Mutating a nanobody against a Tylenchina feruloyl esterase

Target, a feruloyl esterase from Tylenchina (possibly one domain of it): MTSRNLQLIKNSALPYIISIPSGSVPSDSGWPILCFLHGYDEAAPCPIQEGVSRHGPLNPHNPRRILDEFVVFAPQLDVAGDCWFQHADTVKEITKSIQKEHHGDPSRTYLTGFSYGGNGVFDLLADSPENWAAGWAVDPTRVPRQNIDCPLWISIGSAARRLTASFIQHLWVKPLDEEGWLETSTTWMRARTM

Starting nanobody, numbered sequentially along the chain: QVQLQESGGGLVQAGGSLRLSCAASGSNFRIIWMGWYRQAPGKEREQVAGIYSNGKIYYADSVKGRFTISRDNDTVYLQMNSLKPEDTAVYYCAADIIDLDGPRIEPTYWGQGTQVTVSS

The two are predicted to dock like this:
């Protein structure tokens, strides 16, 4: 952790870590919000601070700019699995609380996730499209189960993962450029190698 | 290994009905989600309907009120009523399955597809 303004919130249906920027609220519309969904190994009983910081914007090895510019929160699942779809209402309720209590901007509320959390990005964008301005799925393990009507970026890890992940041919995406970024005709999606 | 088998496609006149079936078979698995996709010639594959293990159901806007998805154990059904020429496509069954003996990565399983043709 490169920041000390992280807080653990336990009085919601899922516990979550929240990072609030230390500066002045950027506009009358408030802070942009970024929700991070963790992967399989990061569910309880993994310590929440450790689990939600292994990947994504709370990882101390990632650039700190996101934490200076976004309210970032990361809920933790109580049971490991590809099951973020069961918690769509809870995650939405947390975004509403942040918008009210921390001057979060409803029009700039974003979703990201890693591995099974990337699958969760698909599921939650589809469940509550009005809640999310865009999403970014990192290393998802499957295709979306529903059509997604808001902007969606997809990152696929190493070239070896791309060669072995048979679901990639079933993603409804087109390359955005020569480096393997992809975009769909129904939503804007992007996949890239790392 | 889990396999999906679709059936029930065919040729039907506009306004008619068809019922698609998709049965999952194999050993020691649990189904998280099953659904139907379709792909018309020259178009991208789109989701039609899906049903989660907790009973939550999704329909594409283009089929709401005309199509009904249901599940009985490891078989999913798609009742298609008031069919239109625009519904002509290859329909694919898909399932997200936990292989209880397998790796944590859970691929989506796909059927081979069944042709639905709606004549005007």
């Amino acid at each position: 952790m490169t920041s000390r303004n992280l807080q653990l919130i336990k009085n919601s249906a899922l516990p979550y870590i929240i990072s609030i920027p230390s500066g002045s609220v950027p506009s009358d519309s408030g802070w942009p919000i970024l929700c991070f969904l963790h992967g399989y190994d990061e569910a309880a009983p993994c310590p929440i601070q450790e689990g939600v910081s292994r990947h994504g914007p709370l990882n101390p090895h990632n650039p700190r700019r996101i934490l200076d510019e976004f309210v970032v929160f990361a809920p933790q699942l109580d049971v490991a699995g590809d099951c973020w779809f069961q918690h769509a209402d809870t995650v939405k309720e947390i975004t509403k609380s942040i918008q009210k209590e921390h001057h979060g901007d409803p029009s700039r509320t974003y979703l990201t996730g890693f591995s099974y959390g990337g699958n969760g990005v698909f599921d939650l964008l589809a469940d509550s499209p009005e809640n999310w301005a865009a999403g970014w799925a990192v290393d998802p393990t499957r295709v979306p189960r529903q059509n997604i009507d808001c902007p969606l970026w997809i990152s696929i890890g190493s070239a070896a993962r791309r060669l072995t992940a048979s679901f990639i041919q079933h993603l409804w995406v087109k390359p955005l450029d020569e480096e393997g970024w992809l975009e769909t005709s129904t939503t804007w999606m992007r996949a890239r190698t790392m | 290994q889990v396999q999906l088998q679709e059936s029930g496609g065919g040729l039907v006149q506009a306004g008619g009905s068809l019922r698609l079936s998709c049965a999952a078979s194999g050993s020691n698995f649990r189904i998280i989600w099953m659904g139907w996709y379709r792909q018309a010639p020259g178009k991208e594959r789109e989701q039609v309907a899906g049903i989660y293990s907790n009973g939550k159901i999704y329909y594409a806007d283009s089929v709401k009120g005309r199509f009904t998805i249901s599940r009985d154990n490891d078989t999913v059904y798609l009742q298609m009523n008031s069919l239109k020429p625009e519904d002509t496509a290859v329909y694919y069954c898909a399932a997200d399955i936990i292989d209880l003996d397998g790796p944590r990565i859970e691929p989506t399983y796909w059927g081979q597809g069944t042709q639905v043709t709606v004549s005007s």

Every structure and outcome here was computed, and binding was never measured.

1. I32L+S53N was predicted to be damaging. The binder's Ile32, in CDR1, had only grazed target Arg145, and its Ser53, in CDR2, had no consistent contact. The mutant could not be placed reliably on the target, which such sparse contacts do not explain. The starting design remained the running best.

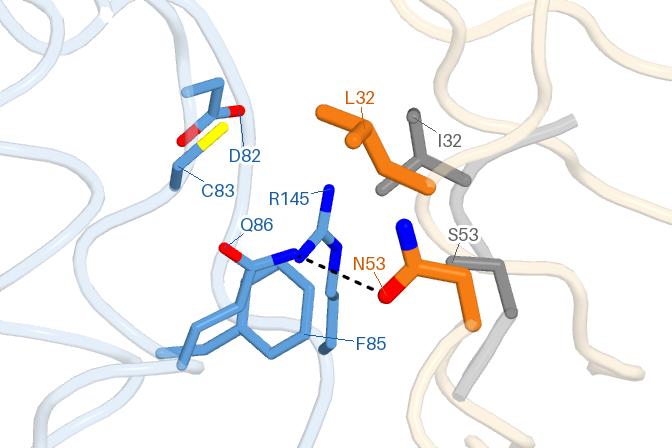
I32L+S53N near target Asp82, Phe85 and Arg145, with old side chains in gray, new ones in orange and target residues in blue. Here and below, any dashes link polar atoms that lie close in one sampled model; a bond that most other predictions lack is treated as absent in the text.

2. Y52R+R104M was also predicted to be damaging, and was dropped. Tyr52 in CDR2 had packed against target Phe85 and Arg145 and hydrogen-bonded to Gln146. Arg104 in CDR3 had leaned on target Tyr40, formed a salt bridge with Asp41 and made a backbone hydrogen bond to Tyr116. No dependable pose emerged, perhaps because Arg52 brought positive charge toward the target's arginine, or because methionine cannot form a salt bridge.

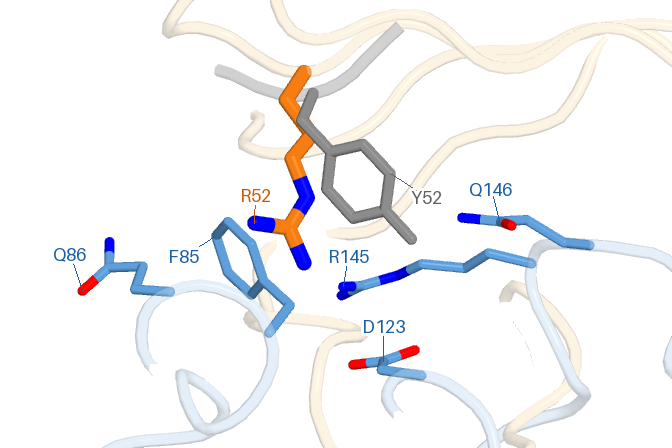
Y52R, overlaid on the earlier pose, with target Phe85, Arg145 and Gln146.

3. For Y52K+Y58D, the prediction was again damaging. Both CDR2 tyrosines had touched target Gln146, with Tyr52 also covering Phe85 and Arg145. Charged side chains without rings offer less flat surface for packing, which may explain why the mutant's position became uncertain. Neither mutation was kept.

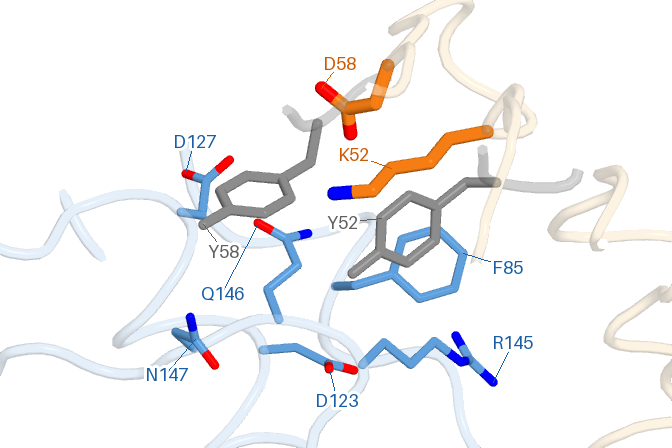
Y52K+Y58D with target Phe85, Arg145 and Gln146.

4. R104D+T108L, both in CDR3, was predicted to be damaging and was set aside. The binder's Thr108 had merely brushed target Arg142 and Val143, whereas its Arg104 had paired with target Asp41. The mutant had no clear placement. Turning that attraction into repulsion is a plausible cause, although Leu108 may have contributed.

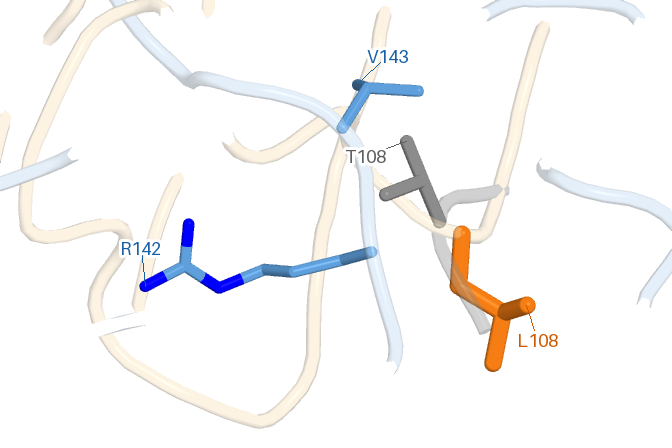
T108L, overlaid on the earlier pose, with target Arg142 and Val143.

5. I32V+D96T left the running best in place, as it was predicted to be damaging. Asp96 in CDR3 had packed against target Arg145 and formed a salt bridge with it, while the binder's Ile32 lay at that arginine's fringe. Threonine is uncharged, so the loss of a trustworthy pose may reflect the missing ion pair.

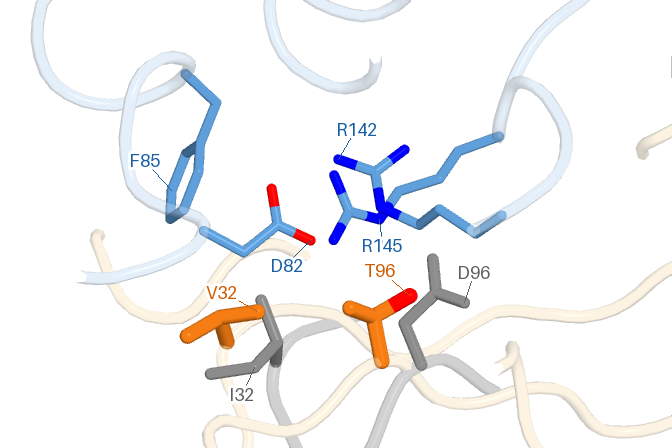
I32V+D96T with target Asp82, Phe85, Arg142 and Arg145.

6. W33F+Y52L was predicted to be damaging and went no further. Trp33 in CDR1 and Tyr52 in CDR2 had both rested against target Arg145, and aromatic rings are good partners for arginine's flat, charged tip. The mutations shrank one ring system and removed the other. The pose became unreliable, suggesting that hydrophobic character alone was not enough.

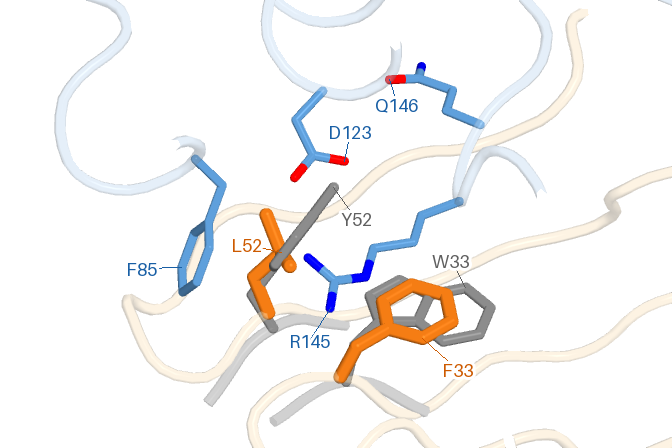
W33F+Y52L with target Phe85, Arg145 and Gln146.

7. N28S+P107E was predicted to be advantageous and became the running best. Neither position, in CDR1 and CDR3 respectively, touched the target consistently before or after. Elsewhere, the binder's Glu106 gained a salt bridge to target Arg145. In exchange, Tyr52 lost its hydrogen bond to target Gln146, Lys56 its salt bridge to target Asp127, and Asp96 its packing, though not its salt bridge, with target Arg145. Replacing a rigid proline may have freed the neighboring glutamate, but the two mutations were not tested separately.

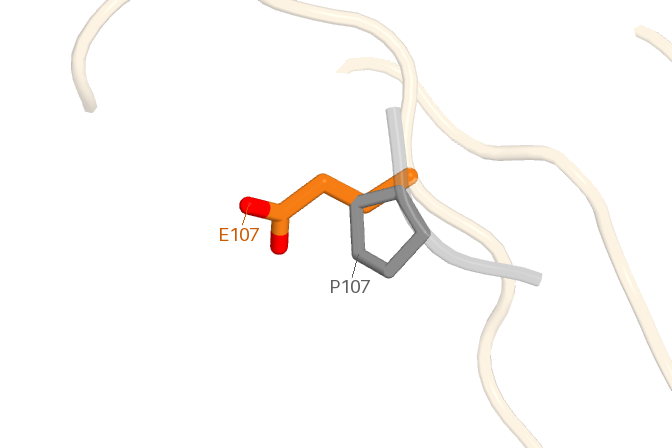
P107E, with no target residue near enough to be drawn.

8. Against this new running best, Y52K+Y58R was predicted to be severely damaging and was discarded. Tyr52 had still covered target Phe85 and Arg145, and Tyr58 had rested on target Gln146. The mutant found no convincing pose. It shared Lys52 with mutant 3 but carried the opposite charge at 58, so ring loss is a likelier common cause than the charge at 58.

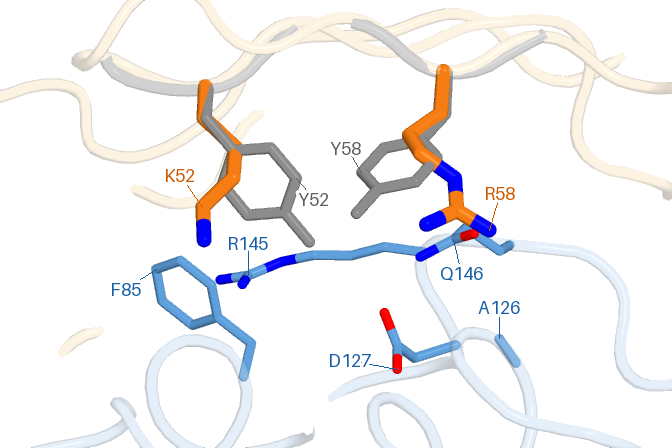
Y52K+Y58R, overlaid on the earlier pose, with target Phe85, Arg145 and Gln146.

9. Y58W+T108V was not kept, being predicted to be strongly damaging. The binder's Tyr58 had packed against target Gln146, and its Thr108 had skimmed target Arg142 and Ser166. Tryptophan preserved aromatic character and valine preserved threonine's shape, yet the placement became doubtful. Extra bulk at 58 or the missing hydroxyl at 108 could have been responsible.

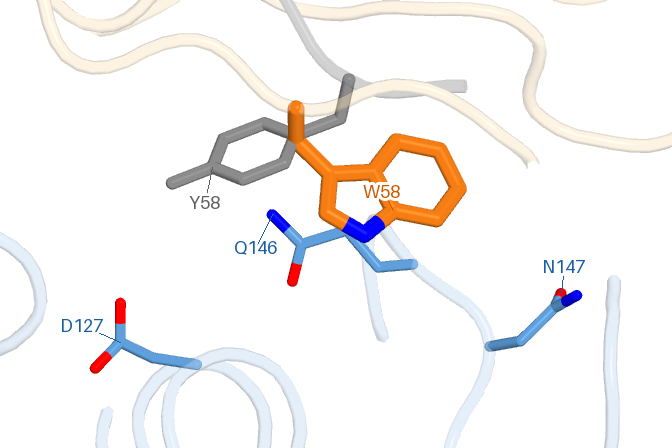
Y58W with target Asp127, Gln146 and Asn147.

10. The prediction for Y58N+T108I was likewise very damaging, and the running best stood. A small amide replaced the ring against target Gln146, and a nonpolar side chain replaced the threonine near target Arg142 and Ser166. Without a reliable pose, the effects of the two could not be separated.

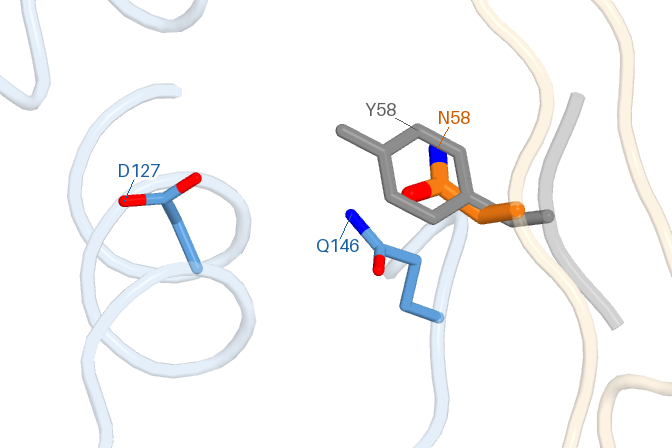
Y58N with target Asp127 and Gln146.

11. Y52E+Y58F was predicted to be highly damaging and was dropped. Phenylalanine retained a ring for target Gln146, and glutamate might have been expected to attract target Arg145, but the mutant was not placed with any certainty. A favorable charge may be a poor substitute for Tyr52's packing across target Phe85 and Arg145.

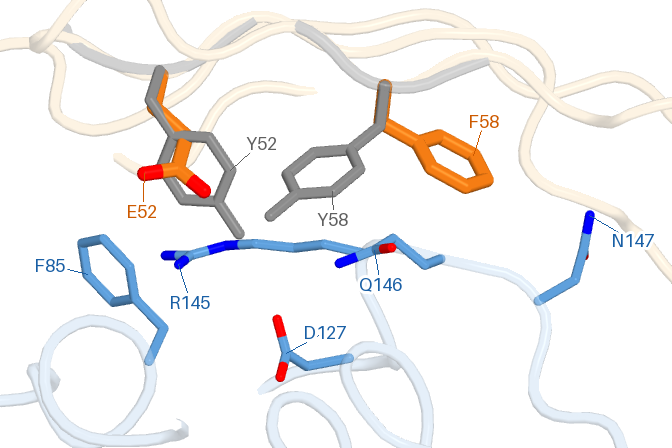
Y52E+Y58F, overlaid on the earlier pose, with target Phe85, Arg145 and Gln146.

12. W33Q+E106F, predicted to be severely damaging, was also abandoned. It removed both Trp33's ring and Glu106's salt bridge from target Arg145, and no clear pose remained. The binder's Glu106 had sat near the like-charged target Asp82, but any relief of that repulsion apparently did not offset the losses.

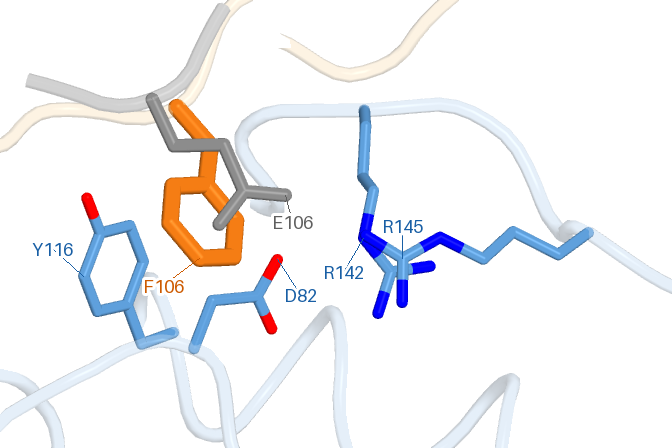
E106F, overlaid on the earlier pose, with target Asp82, Tyr116, Arg142 and Arg145.

13. Y58A+D96F was predicted to be strongly damaging and was not retained. Alanine removed most of the side chain facing target Gln146, while phenylalanine replaced the charge paired with target Arg145. As in mutant 5, losing the binder's Asp96 coincided with an uncertain pose, consistent with a need for an acid there.

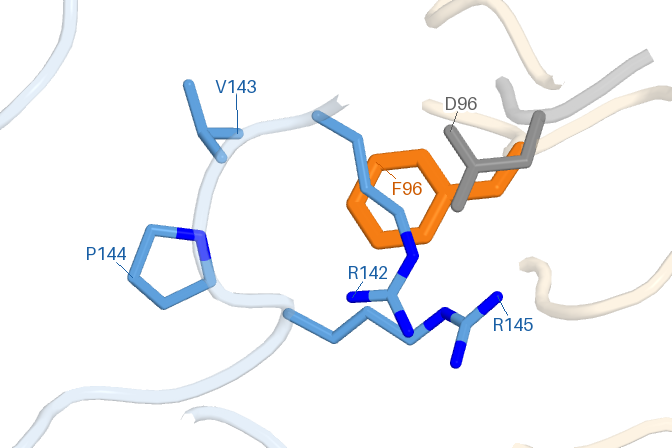
D96F with target Arg142, Val143, Pro144 and Arg145.

14. With Y52D+I105W, the prediction was very damaging, and nothing was carried forward. Ile105 in CDR3 had made no lasting contact, whereas Tyr52 had lain across target Phe85 and Arg145. Losing that ring is the simpler explanation for the unreliable placement, though a bulky tryptophan could also have disturbed CDR3.

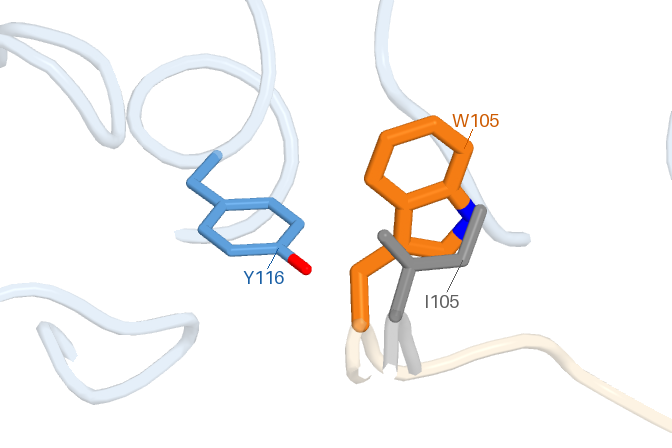
I105W, overlaid on the earlier pose, with target Tyr116.

15. Y58L+T108D was predicted to be highly damaging and left the running best unchanged. Leucine could in principle have packed against target Gln146, and aspartate put a complementary charge where Thr108 had grazed target Arg142. No credible pose resulted, and the old contacts do not clearly say why.

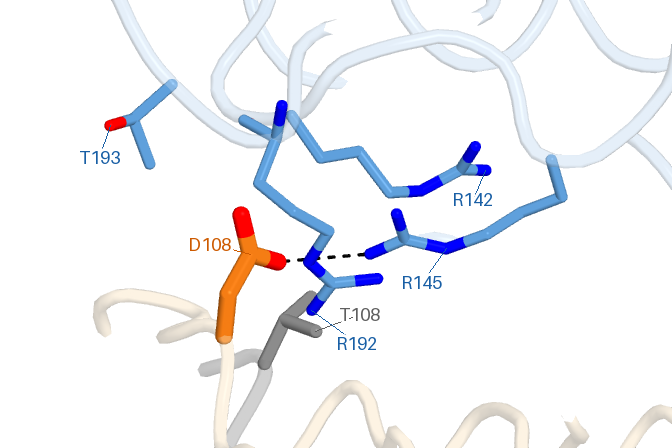
T108D with target Arg142, Arg145, Arg192 and Thr193.

16. N54D+I97L was predicted to be advantageous and took over as the running best. Neither position, in CDR2 and CDR3 respectively, held a persistent contact in either design. However, the binder's Asp96, next to Leu97, gained packing against target Arg142 and Arg145, and its framework Arg45 came to rest on target His170. The benefit was presumably indirect and cannot be assigned to either mutation.

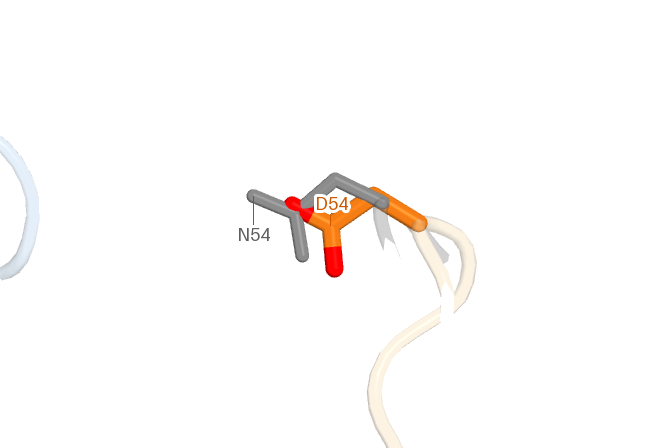
N54D, with no target residue near enough to be drawn.

17. W33E+Y52M was predicted to be severely damaging and was discarded. It removed the binder's rings from target Arg145, along with Tyr52's aromatic contact with target Phe85. The pose was again in doubt, suggesting that an acid and a flexible hydrophobic chain could not reproduce those flat surfaces.

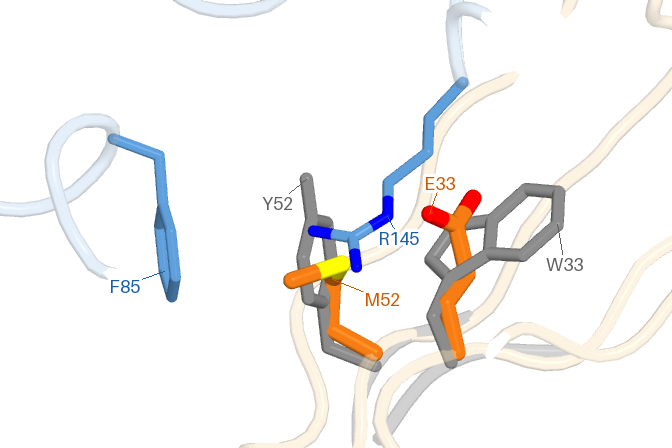
W33E+Y52M, overlaid on the earlier pose, with target Phe85 and Arg145.

18. Y58N+G102D was predicted to be advantageous and became the running best. Asn58 packed against target Gln146 as tyrosine had, and position 102 in CDR3 had no regular contact before or after. The pose shifted: the binder's Pro103 and Arg104 gained packing on target Tyr40, and Pro103 gained a backbone hydrogen bond to target Tyr116. Meanwhile, Asp96 lost its packing on target Arg142, and Glu106 its backbone hydrogen bonds to target Tyr116 and Thr141. Y58N had also appeared in mutant 10, with another partner and background, so its effect seems to depend on context.

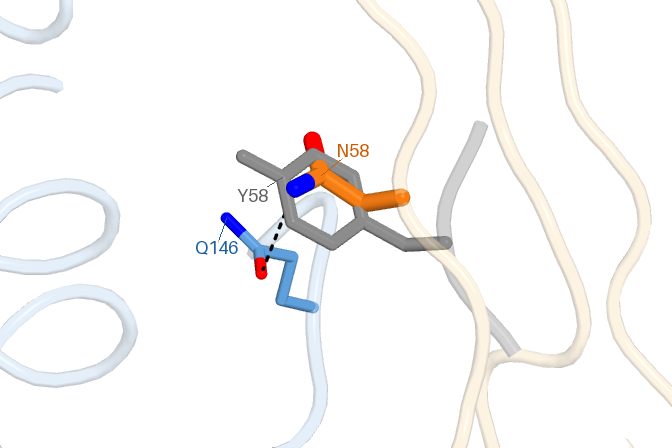
Y58N with target Gln146.

Mutant 18 was the best design overall, carrying N28S+N54D+Y58N+I97L+G102D+P107E. It was predicted to be far better than the start, although its modelled interface was only moderately certain.

Final sequence: QVQLQESGGGLVQAGGSLRLSCAASGSSFRIIWMGWYRQAPGKEREQVAGIYSDGKINYADSVKGRFTISRDNDTVYLQMNSLKPEDTAVYYCAADLIDLDDPRIEETYWGQGTQVTVSS

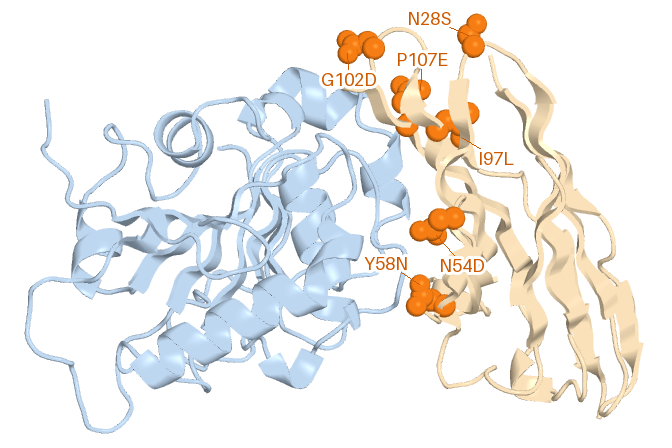
The final complex, with the target in pale blue, the binder in pale orange and side chains that differ from the start as orange spheres.

The predictions favor a binder that surrounds target Arg145 with aromatic rings and acids: Trp33 and Tyr52 for packing, and Asp96 and Glu106 for salt bridges. Tyr52 also covered target Phe85, while Glu106 hydrogen-bonded to target Asn119 and Thr141. At the helical patch of target Tyr40, Asp41 and Tyr116, they favor the binder's Pro103 for packing and backbone bonding, and a positive Arg104. Position 58 needed no ring to meet target Gln146 in the final design.

The binder's framework, which was never mutated, carried the rest. Tyr37 hydrogen-bonded to the backbone of target Pro144 and packed against Trp172, and Gln47 lay along target Arg145, Gln146 and Asn147. Arg45 hydrogen-bonded to target His170, and Trp110 packed against target Val143 and His170.

The predictions argue against replacing the binder's Trp33, Tyr52, Asp96, Arg104 or Glu106, and also advise caution at the lightly contacting Ile32 and Thr108. Since mutations always came in pairs, these preferences remain inferences. Every predicted gain preserved those residues and changed at least one position without a consistent target contact, so the modelling favors keeping the ring and charge contacts while adjusting the loops around them.